Substitutions in a minibinder against an Aspergillus jacalin-type lectin domain

The target is a jacalin-type lectin domain-containing protein from Aspergillus.

Target sequence: MSDPEPIPRPERDLVKNNRVGSRGGNPHEILGKRVVKLAAMKKRFLQNPVNYAITGIEITTDSTTEKYGDWNSGPESTETSQITFGEDERVTEFVIWAWDWVDSIQIKTSKQQWHFGGTGGAARKQDIGTGKLVGFDLSAGYRLDSLGSIFERP

Starting binder sequence: MKTITLKHPNARSITVTAELEDGEAIATARIEKLSGKVLRARLRYEVLSKDGVQLDRIEVPSDDPELVKFQVSGYLRPFAPQLEALVQEVLQ

In silico complex, binder last:
């Protein structure tokens, strides 16, 4: 009796959005089975009118957690925020505002909405595929210079 | 070549002119601060294969370019959509 032939496993098809922002900082990619949590830090860079830059991002997948950018609490005003995704929760809208760095990130899902960062930049609506967020391409240094989401393809 | 004027509460004037230089989209900005001091910058845009344009980098004529880029960024980032539209017009 011969062993059964292994069922071919299809390659994951991904929607990789272009990084939104500038080419500064150091590039990174993080990819998992799913993104469980996204956290970000913003720091004040302008007083009048008050405005903030996203300086750091922390991404938790099913297998790892990675921090990028600047997470130090300096003398500047700082705030952090996070969004956590349930296993069956699906993104319905993902928008990044950026110019030479990432200004803000807006995420809407079947269960919640989250918007964090400063003001300004040009909006880049992400192609969300099936709505299952699985990773990011990004670059970061003293700020989050660019960000692109990675979703499962339909 | 196309030019726009932008109104910013902390500037006397902001004028941005977009044009093609050697197939690249370049926007040249002049920012006159309330103090009267002038900042100048060149904004180089990358053409995306399917979807418009994206800022590649800011270039400034300065002995302290990082500080000046930061100041320019602060003045111009509220107008990023208008700057993209301006650049897209010169690419047509």

All structures and outcomes here are computed predictions, and none has been tested by experiment.

The first step is Y45L, in the binder's fourth strand, where the tyrosine hydrogen bonds to target W99. The variant is predicted to bind far worse, so the starting design remains the baseline. L45 makes no steady target contact, and binder A80 loses its packing against target G121. Leucine is shorter and has no hydroxyl, so the missing hydrogen bond is a likely cause.

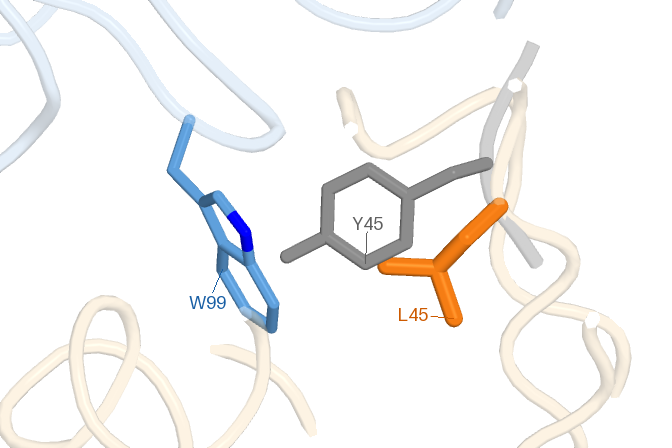
Y45L beside target W99, with the old side chain in gray, the new one in orange and the target in blue. The close-ups each come from a single predicted structure, whose polar contacts are dashed; only those that persist from model to model count as bonds in the text.

Next comes R30A, in the third strand, where the arginine has no steady contact with the target. Predicted affinity is higher, and R30A joins the baseline. The alanine makes no contact either, so the interface does not explain the gain.

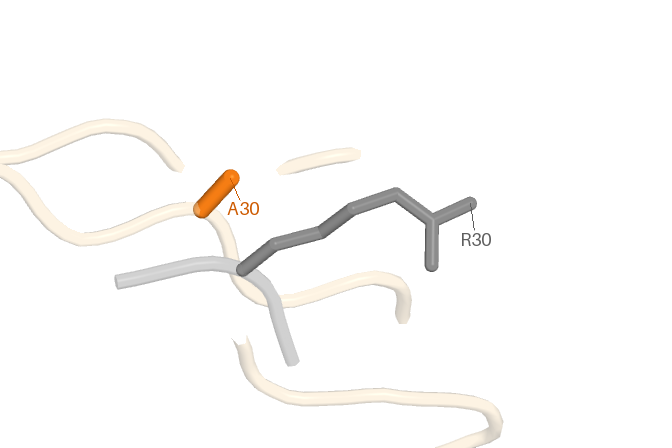
R30A, with no target residue near enough to draw.

The following step combines T5N, L55S, F79L and L83I. Binder L55, in the fifth strand, lies against target W99 and D100, and binder L83, in the second helix, also meets W99. T5 in the first strand and F79 in a loop make no lasting target contact. The predicted effect is strongly negative, and the baseline stays. The variant cannot be placed reliably on the target. A small polar serine may give up useful packing at 55, but no single substitution can be blamed.

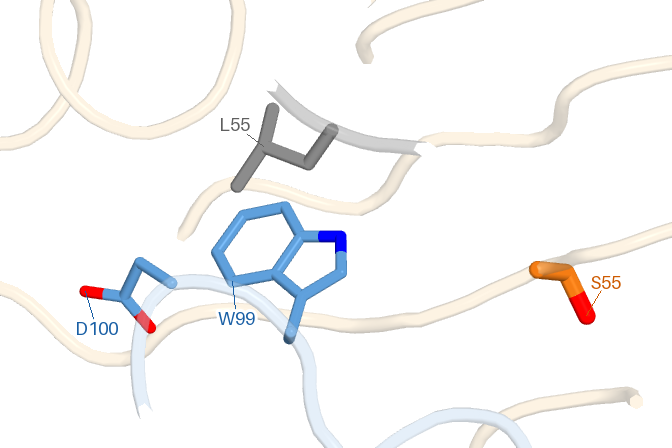
L55S with target W99 and D100, the variant overlaid on the earlier design's pose.

L55F, on its own, replaces the same leucine that rests against target W99 and D100. This design is predicted to bind worse and is set aside. The phenylalanine keeps both partners, but binder I58 loses contact with D100, suggesting that the larger ring disturbs neighboring packing in this background.

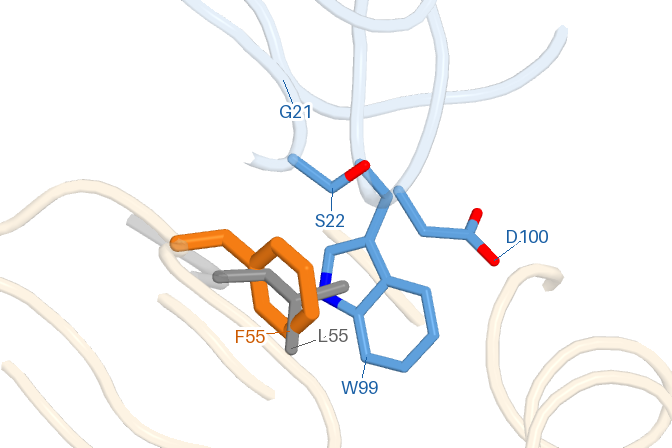
L55F among target G21, S22, W99 and D100.

E46D changes a fourth-strand glutamate that forms a salt bridge with target R23. Predicted affinity is lower, so the baseline keeps E46. Aspartate still makes the bridge, but it is one methylene shorter and may reach the arginine with poorer geometry.

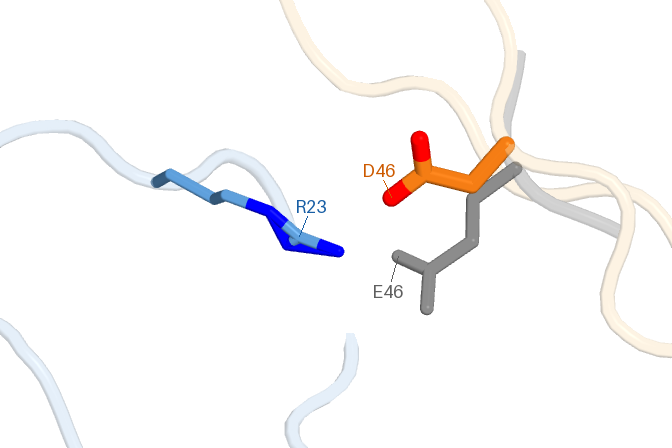
E46D next to target R23.

G52D, L55F, P61D and F70L then come together. Binder G52, in the fifth strand, and P61, in a loop, have no steady target partners. L55 touches target W99 and D100, while F70, in the first helix, touches target F45, W101 and R143. The predicted effect is positive, and all four enter the baseline.

D52 now forms a salt bridge with target R124, which binder Q54 also comes to rest against. F55 keeps the leucine's partners, L70 meets target Q47 and W101, and D61 has no steady contact. Binder Q54 and R77 lose hydrogen bonds to the backbone of target G21 and G121, respectively, and binder A80 leaves target A122. The new charge pair is a plausible source of the gain, though it is not tested alone. Since L55F alone lowers predicted affinity, its companions seem to offset or remove its cost.

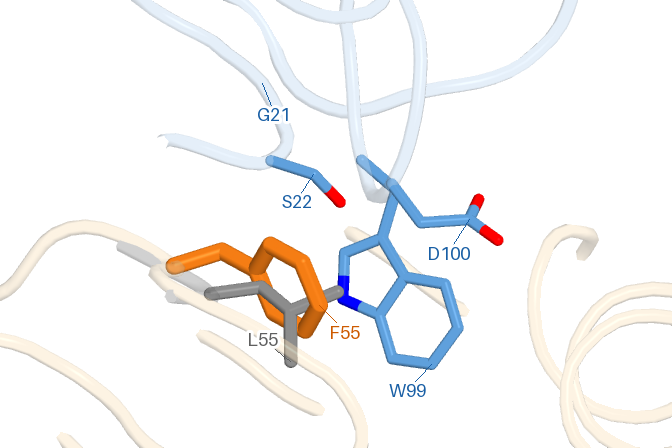
L55F in the combined variant, with target G21, S22, W99 and D100.

A80I changes a second-helix alanine that sits against target W99 and G121. The design is predicted to bind better and becomes the baseline. Isoleucine touches the same residues, and its larger nonpolar surface probably fills the space beside the tryptophan more fully. The gain comes even though binder R77 loses a hydrogen bond to the backbone of target W101 and binder E84 loses its salt bridge with target R124.

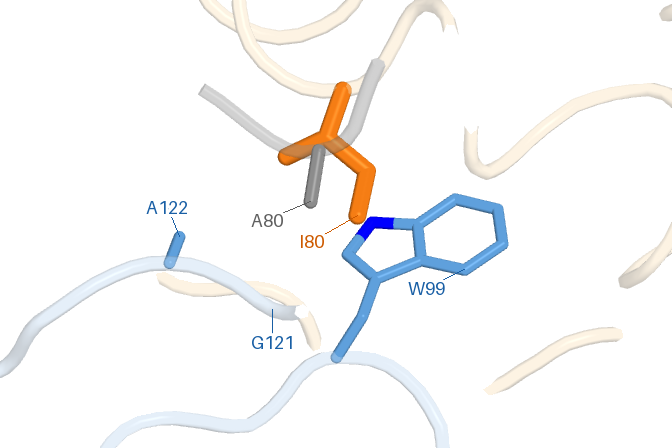
A80I with target W99, G121 and A122.

D56E alters a fifth-strand aspartate that holds target R23 through a salt bridge and a hydrogen bond between backbones. Predicted affinity is about the same, and D56 stays. Glutamate keeps the backbone bond and lies against R23 without the bridge, which suggests that this particular charge pair is replaceable.

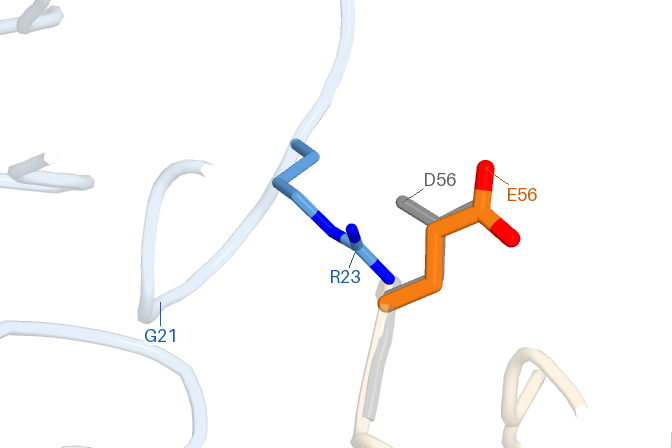
D56E near target G21 and R23.

I80L exchanges the isoleucine touching target W99 and G121 for its isomer. The predicted effect is roughly neutral, so the baseline retains I80. Leucine makes the same contacts, and nonpolar bulk seems to matter more here than where the side chain branches.

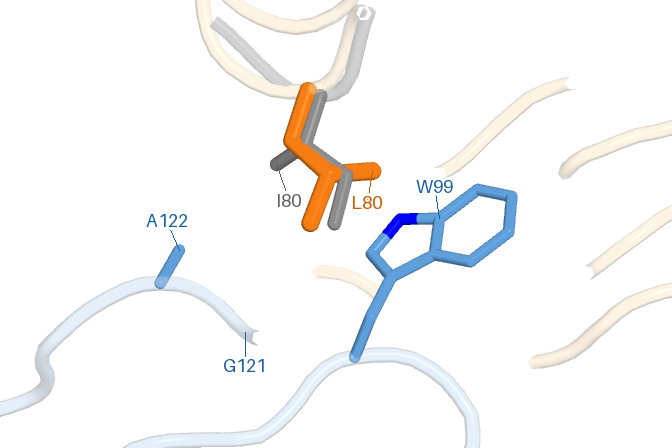
I80L with target W99, G121 and A122.

R77T replaces a first-helix arginine that lies along target W99 and W101 and forms salt bridges with target D100 and D103. Predicted affinity is far lower, and the substitution is dropped. No dependable bound arrangement emerges. Arginine offers a long chain to the tryptophan rings and a positive tip to the aspartates, and short, neutral threonine can presumably fill neither role.

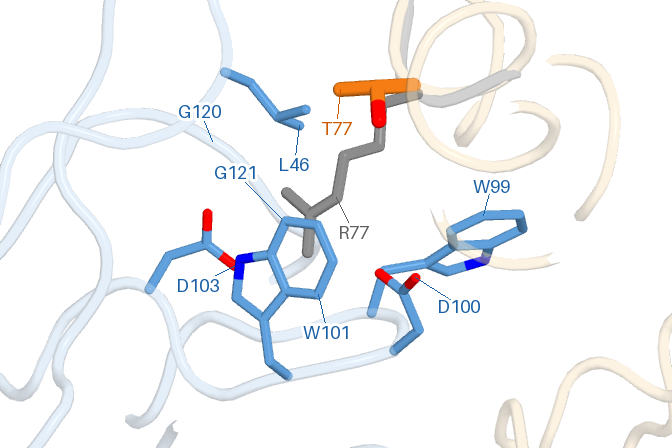
R77T overlaid on the earlier design's pose, with target residues including W99, D100, W101 and D103.

The next step groups D52H, F55Y, L70V and L76M. In the baseline, D52 pairs with target R124, F55 touches target W99 and D100, L70 now touches target F45 and W101, and first-helix L76 touches target W99. The variant is predicted to bind far worse and is not kept. Its placement is too uncertain to read contacts from. Losing the negative charge at 52 and shortening the side chain at 70 could both contribute, but the effects cannot be separated.

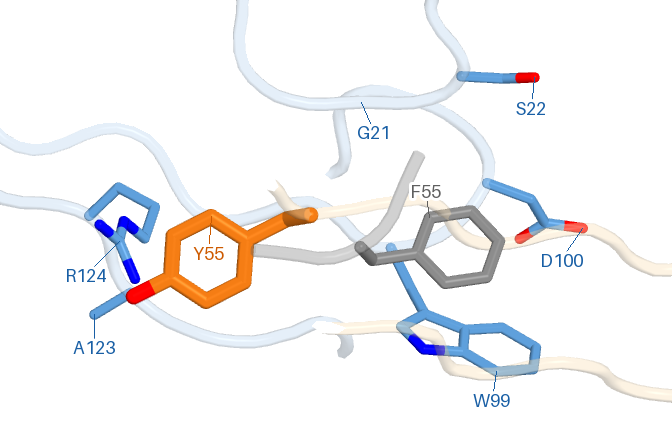
F55Y overlaid on the earlier design's pose, with target G21, S22, W99, D100, A123 and R124.

Another step makes H8N, F55L, L70F and I80A. Binder H8 is in a loop without steady target contact. F55 meets target W99 and D100, L70 meets target F45 and W101, and I80 meets target W99 and G121. The predicted effect is large and negative, leaving the baseline in place. There is no trustworthy model of this complex. Three substitutions restore starting residues, and I80A undoes an earlier gain, but those residues supported a defined interface before. H8N or the altered background may therefore also matter.

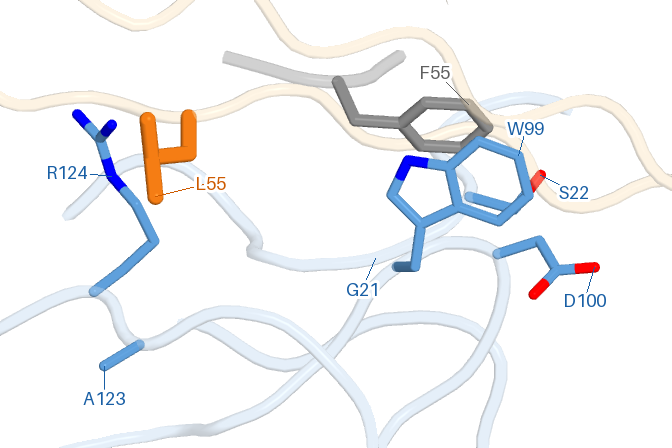
F55L overlaid on the earlier design's pose, with target G21, S22, W99, D100, A123 and R124.

L43F, E46D, I58R and S73H follow as a set. Fourth-strand L43 touches target W99, E46 pairs with target R23, and fifth-strand I58 touches target W99 and D100. First-helix S73 hydrogen bonds to target D100 and rests against target W101. Predicted affinity is much lower, and none is carried forward. The binder has no reliable position on the target. E46D is already unfavorable alone, and the other three add bulk around the tryptophans, so crowding may add to the loss.

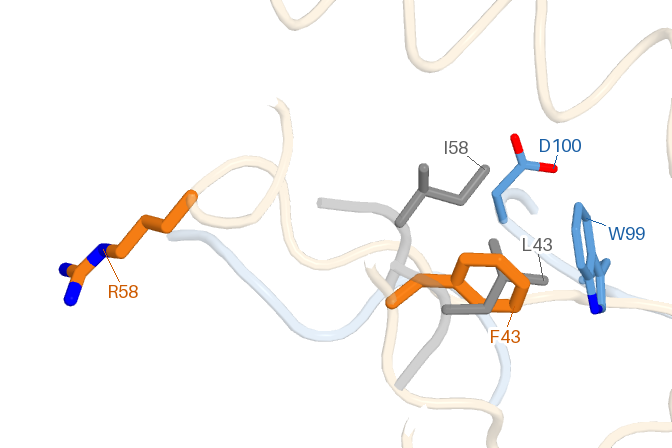
I58R and L43F overlaid on the earlier design's pose, with target W99 and D100.

F55Q puts a polar amide in place of the ring lying against target W99 and D100. The design is predicted to bind worse, so F55 stays. Glutamine touches W99 and hydrogen bonds to its backbone, but no longer meets D100, and binder Y45 loses its hydrogen bond to W99. Binder Q54 gains contact with target V20, and binder E84 regains its bridge to target R124. These additions apparently do not repay the losses around W99 and D100.

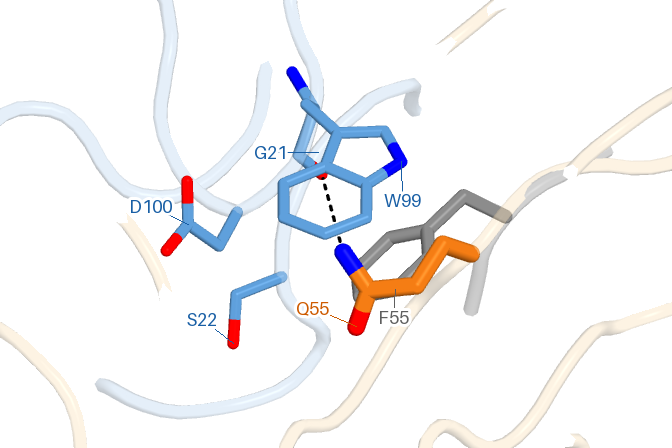
F55Q among target G21, S22, W99 and D100.

F55Y adds a hydroxyl to that same ring beside target W99 and D100. Predicted affinity is essentially unchanged, and the baseline keeps phenylalanine. Tyrosine preserves both contacts and also reaches target G21, so there seems to be room for the hydroxyl. F55Y by itself thus does not account for the large loss in the earlier group that contained it.

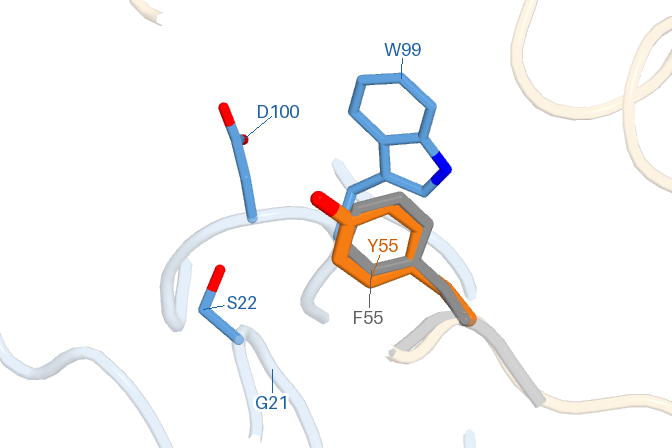
F55Y among target G21, S22, W99 and D100.

L70I changes the first-helix leucine that contacts target F45 and W101. The variant is predicted to bind about equally well, and L70 is retained. Isoleucine gives up those contacts and only grazes target R143, which suggests that packing from position 70 contributes little in this background.

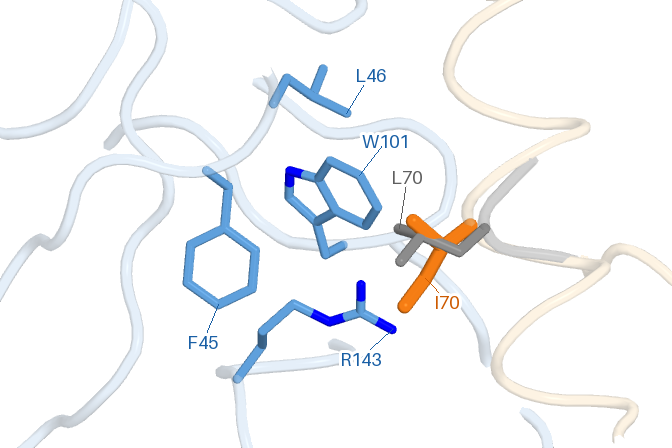
L70I with target F45, L46, W101 and R143.

The best design overall carries R30A, G52D, L55F, P61D, F70L and A80I. It is predicted to bind far better than the start, and its interface is modelled with confidence.

Final binder sequence: MKTITLKHPNARSITVTAELEDGEAIATAAIEKLSGKVLRARLRYEVLSKDDVQFDRIEVDSDDPELVKLQVSGYLRPFIPQLEALVQEVLQ

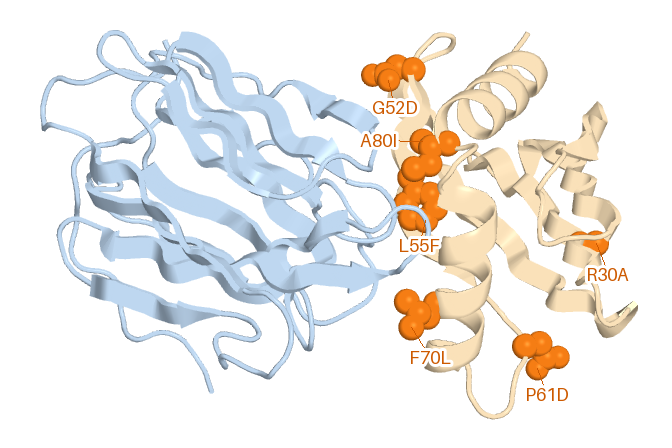
The final complex, with the target in pale blue, the binder in pale orange and side chains that differ from the start as orange spheres.

The predictions favor a binder that surrounds target W99 with nonpolar side chains and matches the charges nearby. Binder L43, F55, I58, L76, I80 and L83 supply the packing, though of these only positions 55 and 80 are varied alone. Position 80 favors isoleucine or leucine over alanine. Position 55 accepts phenylalanine or tyrosine in the final background, while leucine is preferred to phenylalanine in an earlier one. The clearest preferences are for tyrosine at 45, hydrogen bonding to target W99, and arginine at 77, spanning target W99, W101, D100 and D103.

Acidic binder residues suit the target's arginines: glutamate at 46 and either acid at 56 for R23, and probably aspartate at 52 for R124. Position 70 accepts leucine or isoleucine, and alanine is favored over arginine at 30 for reasons the contacts do not reveal. The predictions argue against shorter side chains at 45, 46 and 77, against polar nonaromatic residues at 55, and, less certainly, against adding bulk at 43, 58 and 73 together.